# Designing a minibinder against a PVC group mRNA interferase

Target, an mRNA interferase from the PVC group: MSDSFPKRGEIFWVCLDPTVGTEVKKTRPGLILSNNSSNKFSKRVIIAPITSSTEKCFQFQARIQMPKGVKKVMLDQIRSVDKVRLRGQICSVSQSEMQEVERALRVALALK

Starting binder: HDEEDFSEEGQRRRARRYIRRLRRALERAERGELTEEEAERLMAEAFEELEEDKEEGIEEAFYNRGLVALLFLSYEIADVARRNS

Co-folded model of the target and the binder:
């Protein structure tokens, strides 16, 4: 039973600031999208950023429940980040929420 | 002095090259020619190349679409390579 690597469906604080050292200046929530084989062996993970909730949720976005309320996952803004940028885990999405994220990701793929 | 082209046409050409590269990797995996580790390395290289192009100024829309396509293809390649290795 190992928690040695981030897993698909987990939400972390992610440091996206390129500042020097290990001090965190700004972090944002991010949902791990990459598969667990990649998450275990790669130095990088793929994340989707999470924004404060809005009243409108487009089809390439997905609603998820977080401790501070419903938030939106932005599937049109996914990025690859080095694991060293991951800070603390916040929560995990449910299986049904992950299925909704996957649906939104397919919509994002179909957009031109 | 480099040959990179960030016009609209150049960006489309690069996006097609990323996808074509991963599609070829899927074909190799189906033939049993890639291990899981090799497939992961190839996928990581493709993602890193796309990130480098973003830093050099490709449009956000092309970057996002390419990243989504690479993510889905990476799932397929990893699954096939795992079954065949």
């Amino acid at each position: 039973m190992s928690d040695s690597f981030p897993k698909r469906g987990e939400i972390f604080w992610v440091c996206l600031d390129p500042t020097v050292g290990t001090e965190v200046k700004k972090t944002r929530p991010g949902l791990i999208l990459s598969n667990n084989s990649s998450n275990k062996f790669s130095k990088r993970v793929i994340i989707a950023p999470i924004t404060s909730s809005t009243e409108k949720c487009f089809q390439f976005q997905a609603r998820i429940q977080m401790p501070k309320g419903v938030k939106k996952v932005m599937l049109d803004q996914i990025r690859s980040v080095d694991k060293v940028r991951l800070r603390g885990q916040i929560c995990s999405v449910s299986q049904s929420e992950m299925q909704e994220v996957e649906r939104a990701l397919r919509v994002a793929l179909a957009l031109k | 002095h480099d040959e990179e082209d960030f016009s609209e046409e150049g960006q489309r050409r690069r996006a097609r090259r990323y996808i074509r590269r991963l599609r070829r990797a899927l074909e190799r995996a189906e033939r049993g020619e890639l291990t899981e580790e090799e497939a992961e390395r190839l996928m990581a290289e493709a993602f890193e190349e796309l990130e480098e192009d973003k830093e050099e100024g490709i449009e956000e829309a092309f970057y996002n679409r390419g990243l989504v396509a690479l993510l889905f293809l990476s799932y397929e390649i990893a699954d096939v390579a795992r079954r065949n290795s």

All structures here are computer models, and every binding outcome is a prediction drawn from them rather than a measurement.

## Binder helices 2 and 3

Making E40I and F47Y in the binder has a neutral predicted influence on binding. Neither the start nor this mutant settles convincingly on the target, so there are no contacts to compare. The starting design remains the current lead.

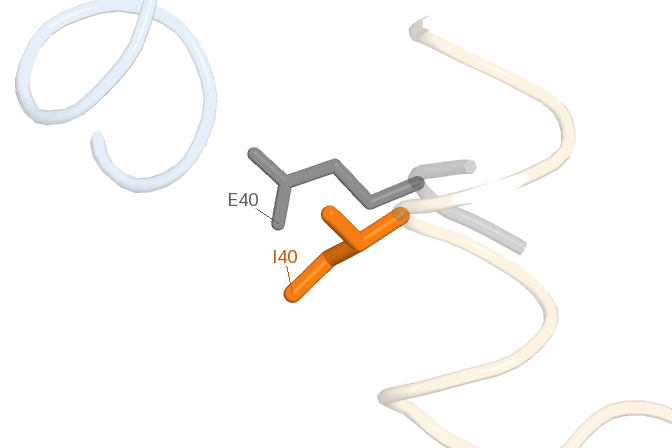
E40I, with the old binder overlaid on the new pose, the old side chain gray and the new one orange; target residues, blue in these close-ups, are too distant to appear. In every panel, a dashed line is a polar contact in that particular model; the discussion ignores those that don't recur across predictions.

With E40D, Y63W and R82F, the modeled interaction is undermined. Placement is still uncertain, leaving the decline unexplained.

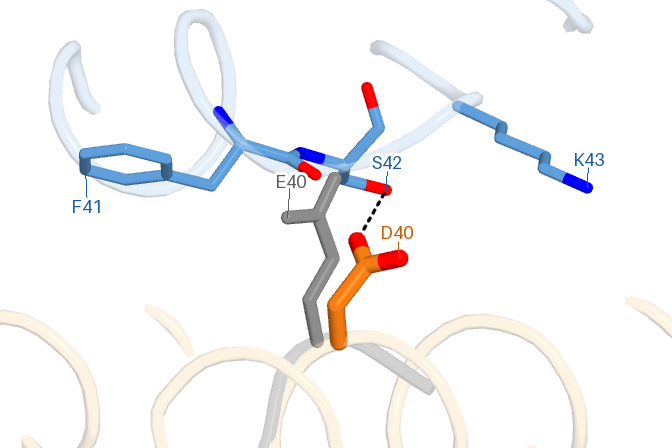
E40D near target Phe41, Ser42 and Lys43, with the old binder overlaid on the new pose.

V68I, compared with the current lead, produces much tighter predicted binding. A well-defined complex appears, with binder Ile68 nestled among target Ile78, Leu105, Ala108 and Leu109. Isoleucine is just one carbon larger than valine, and that extra reach probably fills this hydrophobic pocket enough to anchor helix 3. This mutant becomes the current lead.

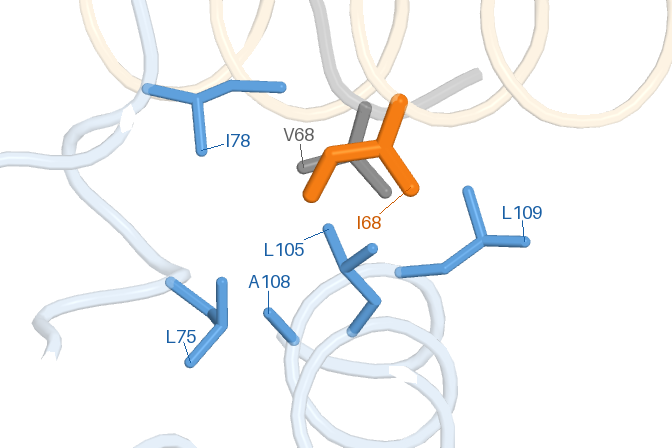
V68I among target Leu75, Ile78, Leu105, Ala108 and Leu109.

## Along helix 3

At first pass, N64R with Y75T seems to hurt predicted binding. At binder position 64, a hydrogen bond to the backbone of target Asp76 gives way to simple contact. Binder Tyr75 lies against target Arg8, Leu33 and Asn35, hydrogen bonding to Arg8 and the Leu33 backbone, whereas the short threonine only grazes Arg8 and Asn35. Losing the ring and its far-reaching hydroxyl is the likelier cost, though neither replacement is isolated.

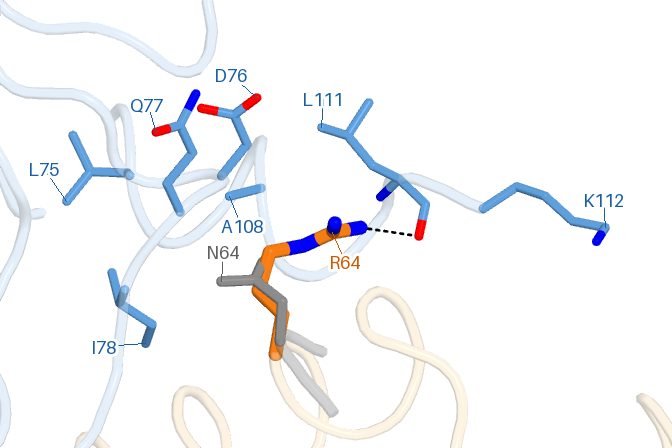
N64R beside target Leu75, Asp76, Gln77, Ile78, Ala108, Leu111 and Lys112.

I68A in the binder strongly disfavors binding in the model. The defined complex disappears, presumably because a lone methyl group cannot fill the pocket that isoleucine occupies.

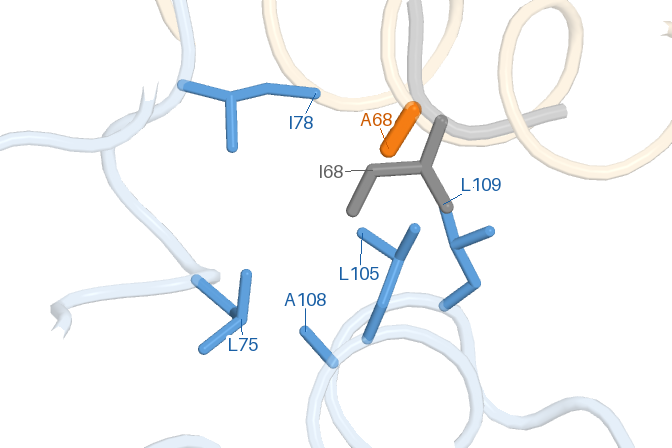
I68A among target Leu75, Ile78, Leu105, Ala108 and Leu109.

Due to A78D and D79E, the predicted interaction is weakened. Binder Asp78 meets target Asn35 more fully than alanine does, while position 79 makes no lasting contact with either side chain. Binder Glu40 shifts from resting on target Ser38 to Phe41. These small changes do not explain the loss.

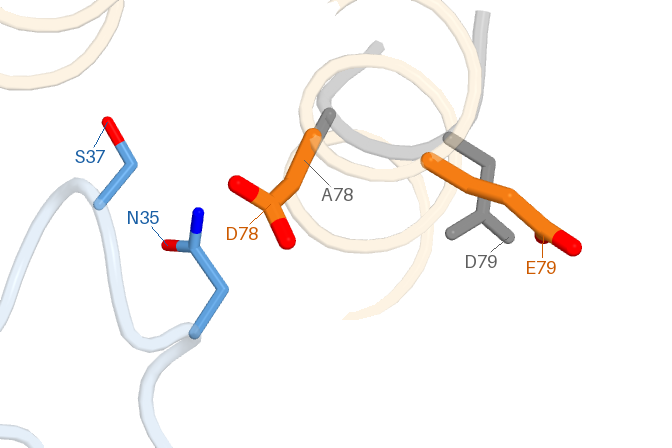
A78D and D79E, with target Asn35 and Ser37.

L71I gives far looser computed binding than the current lead. Binder Leu71 sits against target Leu33 and Leu105, but with isoleucine the binder has no reliable placement. The two residues are the same size, so shape is the probable issue: branching next to the backbone may suit this site poorly.

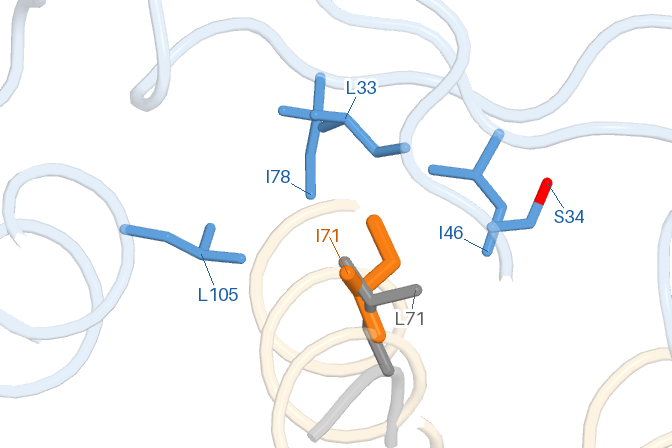
L71I near target Leu33, Ser34, Ile46, Ile78 and Leu105.

## Helix 2 and neighboring helix 3 positions

E36L looks very harmful to predicted binding. Binder Glu36 hydrogen bonds to target Ser37, which leucine cannot do, and Leu36 finds no lasting partner. Binder Glu40 also loses its hydrogen bond and packing with target Ser38, and binder Asn64 its bond to the target Asp76 backbone. The cost may therefore reflect a wider shift of the binder.

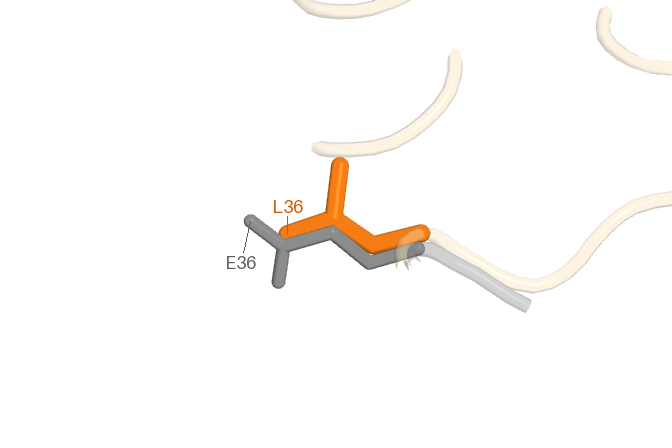
E36L, with the old binder overlaid on the new pose and no target residue near enough to show.

Together, E40L, E51Y and N64Q strongly disfavor modeled binding. Binder Leu40 touches target Ser37 in place of glutamate's hydrogen bond to Ser38. Binder Tyr51 leans on target Arg44 but forfeits Glu51's salt bridge to it. Binder Gln64 trades the target Asp76 backbone bond for one to Ile78, and touches Gln77, Ile78 and Lys112. These new contacts apparently fail to repay the lost polar pairings, even with binder Lys54 no longer close to the like-charged target Arg79.

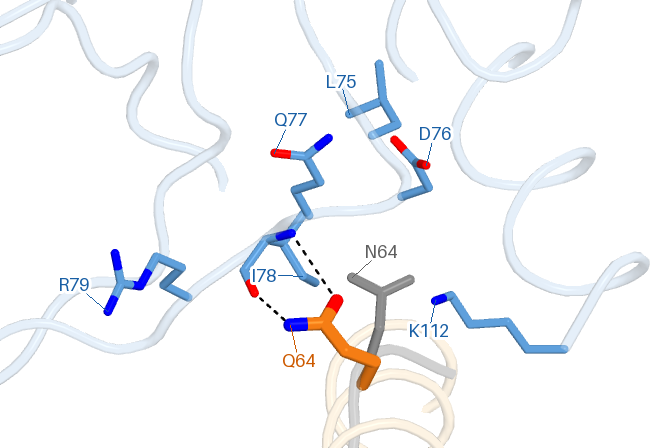
N64Q beside target Leu75, Asp76, Gln77, Ile78, Arg79 and Lys112.

With F47D, E51T and R65D, the computed interaction is severely undermined. In the current lead, binder Phe47 covers target Ile46, binder Glu51 pairs with target Arg44, and binder Arg65 lies along target Lys112. The mutant has no dependable pose. A carboxylate facing Ile46 is plausibly costly, but any of the three replacements could contribute.

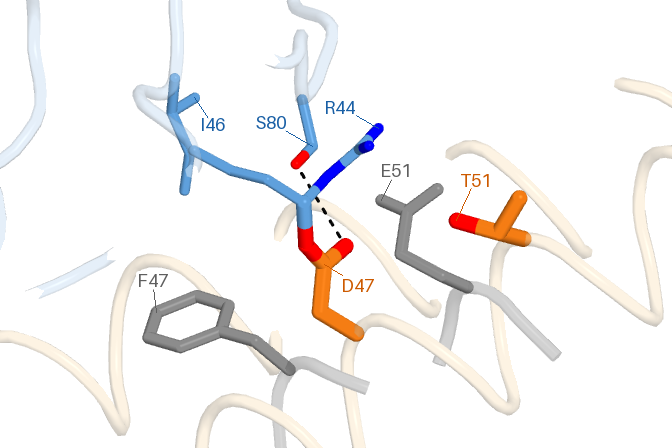
F47D and E51T near target Arg44, Ile46 and Ser80.

F47Y, E51V and A69V yield much looser predicted binding, again without a settled complex. Tyrosine adds a hydroxyl near target Ile46, Val51 cannot form the salt bridge, and Val69 adds bulk where alanine just brushes target Leu109. All three mutants that remove binder Glu51 fare badly, which suggests its charge is useful, although it is never replaced alone.

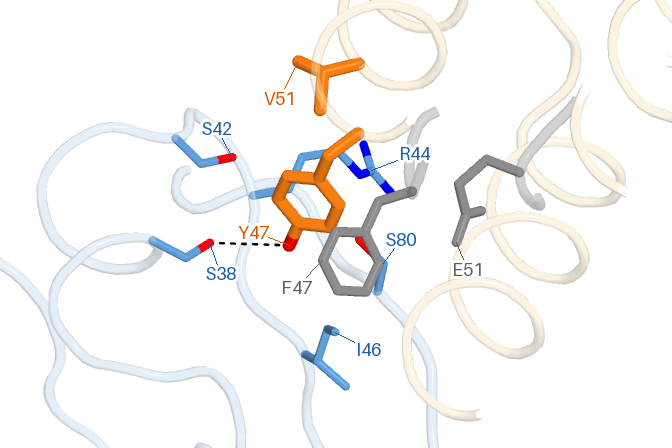
F47Y and E51V near target Ser38, Ser42, Arg44, Ile46 and Ser80.

## Helix 3 from position 64 to 78

I68H appears to hurt predicted binding badly, and the binder's placement becomes uncertain. Histidine offers bulk, but its flat, polar ring is probably a poor match for an aliphatic pocket. Of the four residues tried here, only isoleucine gives a defined complex.

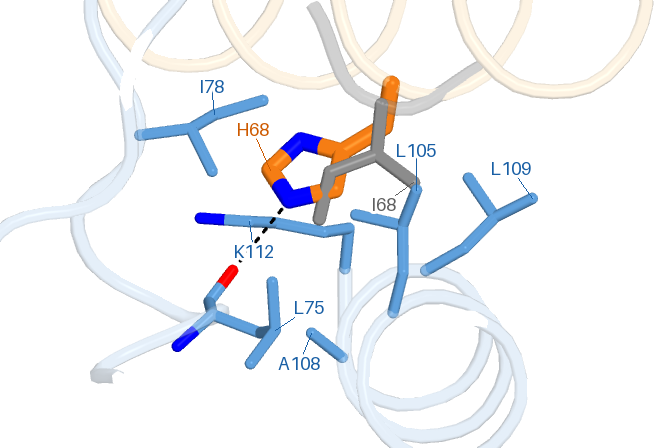
I68H among target Leu75, Ile78, Leu105, Ala108, Leu109 and Lys112.

A78I in the binder greatly disfavors computed binding. Alanine only skims target Asn35, yet isoleucine leaves no trustworthy pose. Aspartate preserves the complex, so the problem may be a branched, greasy side chain at a polar edge rather than added size alone.

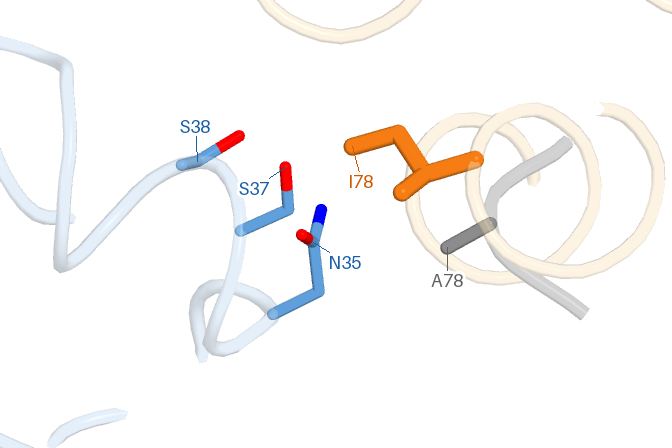
A78I near target Asn35, Ser37 and Ser38, with the mutant overlaid on the earlier design's pose.

Due to N64R, R65Q and A78D, the predicted interaction is reinforced. Binder Arg64 gives up asparagine's bond to the target Asp76 backbone, lies against Asp76 and Ile78, and hydrogen bonds to the backbones of Ala108 and Leu111. Binder Gln65 leaves target Lys112, touches Leu109 and also bonds to the Leu111 backbone. Binder Asp78 rests on target Asn35. Elsewhere, binder Glu40 gains contact with target Phe41, and binder Glu36 loses its bond to target Ser37, so that bond is evidently dispensable here.

The new backbone bonds near the target's C-terminus plausibly drive the gain, perhaps helped by removing a positive charge beside Lys112. N64R and A78D each appear in an earlier, weaker mutant and R65Q is never tested alone, so credit belongs to the combination. All three carry forward in the current lead.

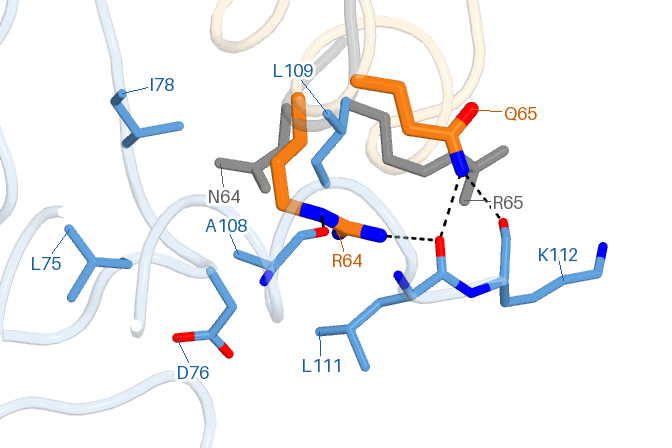
N64R and R65Q beside target Leu75, Asp76, Ile78, Ala108, Leu109, Leu111 and Lys112.

## Across both binding helices

F47M with Q65Y produces looser modeled binding than the current lead. Binder Met47 keeps target Ile46 and adds Arg44, while binder Tyr65 keeps target Leu109 but loses the Leu111 backbone bond. Binder Glu51 gains packing against target Arg44, and binder Leu71 against target Ser34 and Ile46, but binder Tyr75 slips off target Asn35. The added packing does not compensate, possibly because the backbone bond matters more.

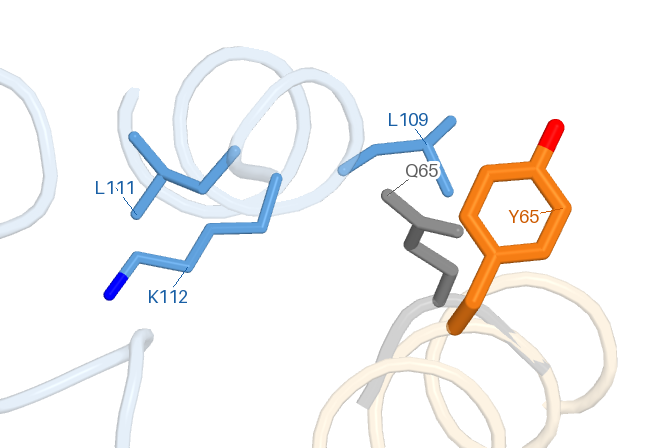
Q65Y beside target Leu109, Leu111 and Lys112.

Y63W, L67S and Y75F together seem very damaging to predicted binding, and no firm pose survives. Tryptophan replaces a binder tyrosine that bonds to the target Ser80 backbone. Serine strips away binder Leu67's contact with target Ile46, Ile78 and Arg79. Phenylalanine lacks the hydroxyl that lets binder Tyr75 bond to target Arg8 and Leu33. Their shares of the loss cannot be separated.

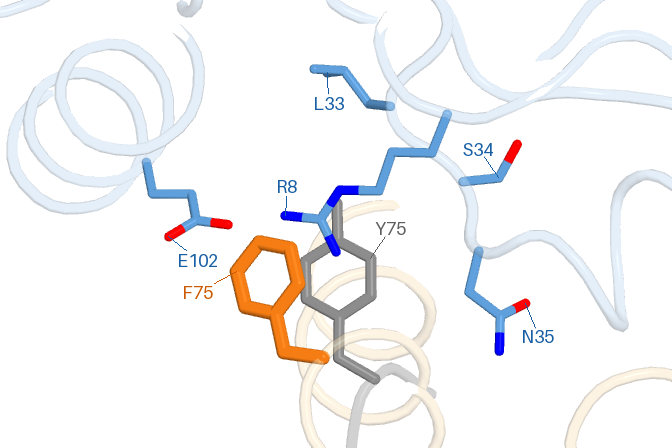
Y75F near target Arg8, Leu33, Ser34, Asn35 and Glu102.

L67D alone strongly disfavors predicted binding and leaves the complex unresolved. Although target Arg79 is nearby, burying a short, charged side chain against target Ile46 and Ile78 probably costs more than any attraction returns. This fits the poor showing of the Ser67 mutant.

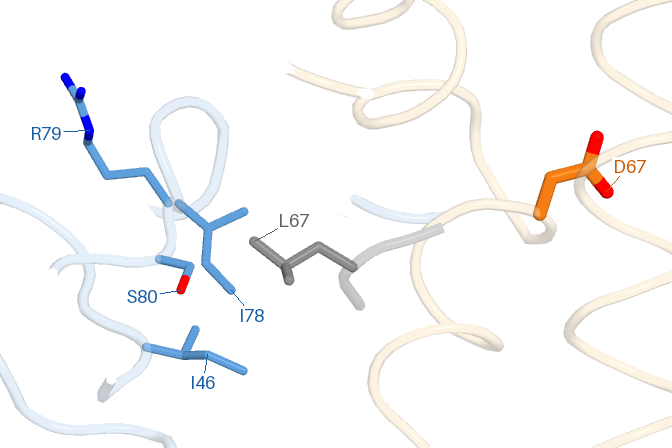
L67D near target Ile46, Ile78, Arg79 and Ser80, with the mutant overlaid on the earlier design's pose.

With E40R and E48D, the computed interaction is strengthened. Binder Arg40 lies on target Phe41, as glutamate does, and binder Asp48 gives up a faint contact with target Arg44. The contacts do not explain the gain. A cation–π interaction with Phe41 is conceivable, but neither replacement is isolated. Both are kept.

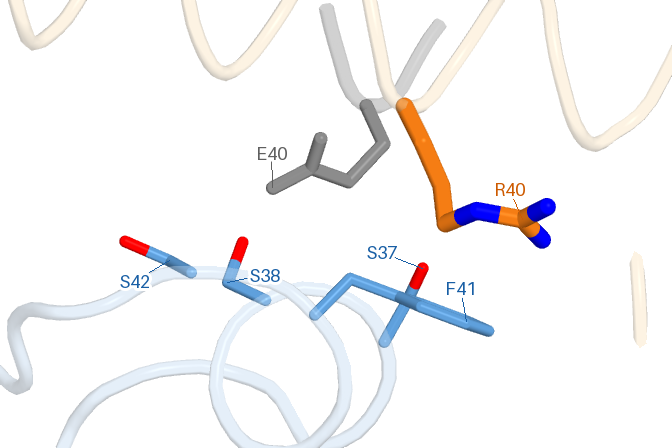
E40R near target Ser37, Ser38, Phe41 and Ser42.

## The interface as a whole

This last mutant is the best overall, carrying E40R, E48D, N64R, R65Q, V68I and A78D. It has a confidently modeled interface and far better predicted binding than the start.

Final binder: HDEEDFSEEGQRRRARRYIRRLRRALERAERGELTEEEARRLMAEAFDELEEDKEEGIEEAFYRQGLIALLFLSYEIDDVARRNS

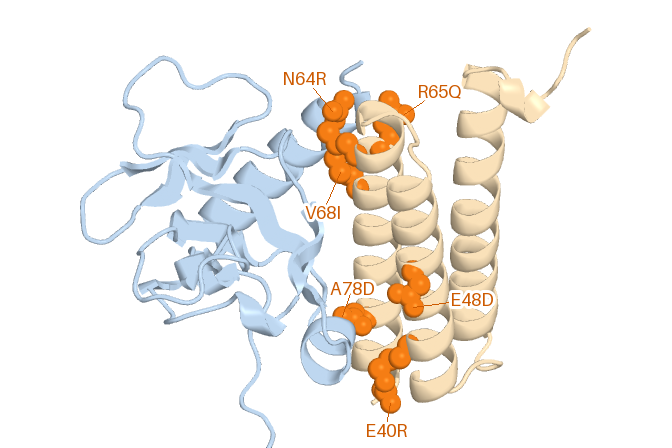
The final complex, with the target pale blue, the binder pale orange and side chains that differ from the start as orange spheres.

The predictions favor a closely fitted hydrophobic core on binder helix 3. Ile68 fills the target pocket of Ile78, Leu105, Ala108 and Leu109, flanked by binder Leu67 and Leu71. Binder Phe72, never varied, covers target Glu102, Leu105 and Arg106.

Around that core, the models prefer hydrogen-bonding side chains. At one end, binder Arg64 and Gln65 reach the target's C-terminal backbone. At the other, binder Tyr75 bonds to target Arg8 and Leu33, while binder Ser74 and Asp78 meet target Asn35. On helix 2, with less certainty, they favor Phe47 over target Ile46, Arg40 against target Phe41, and Glu51, which finishes against target Ser80 without its earlier salt bridge.

The predictions argue against small or polar residues at binder positions 67 and 68, isoleucine at 71 or 78, and leucine at 36. They also discourage giving up the hydrogen bonds at 65 and 75, though that evidence comes only from combined replacements.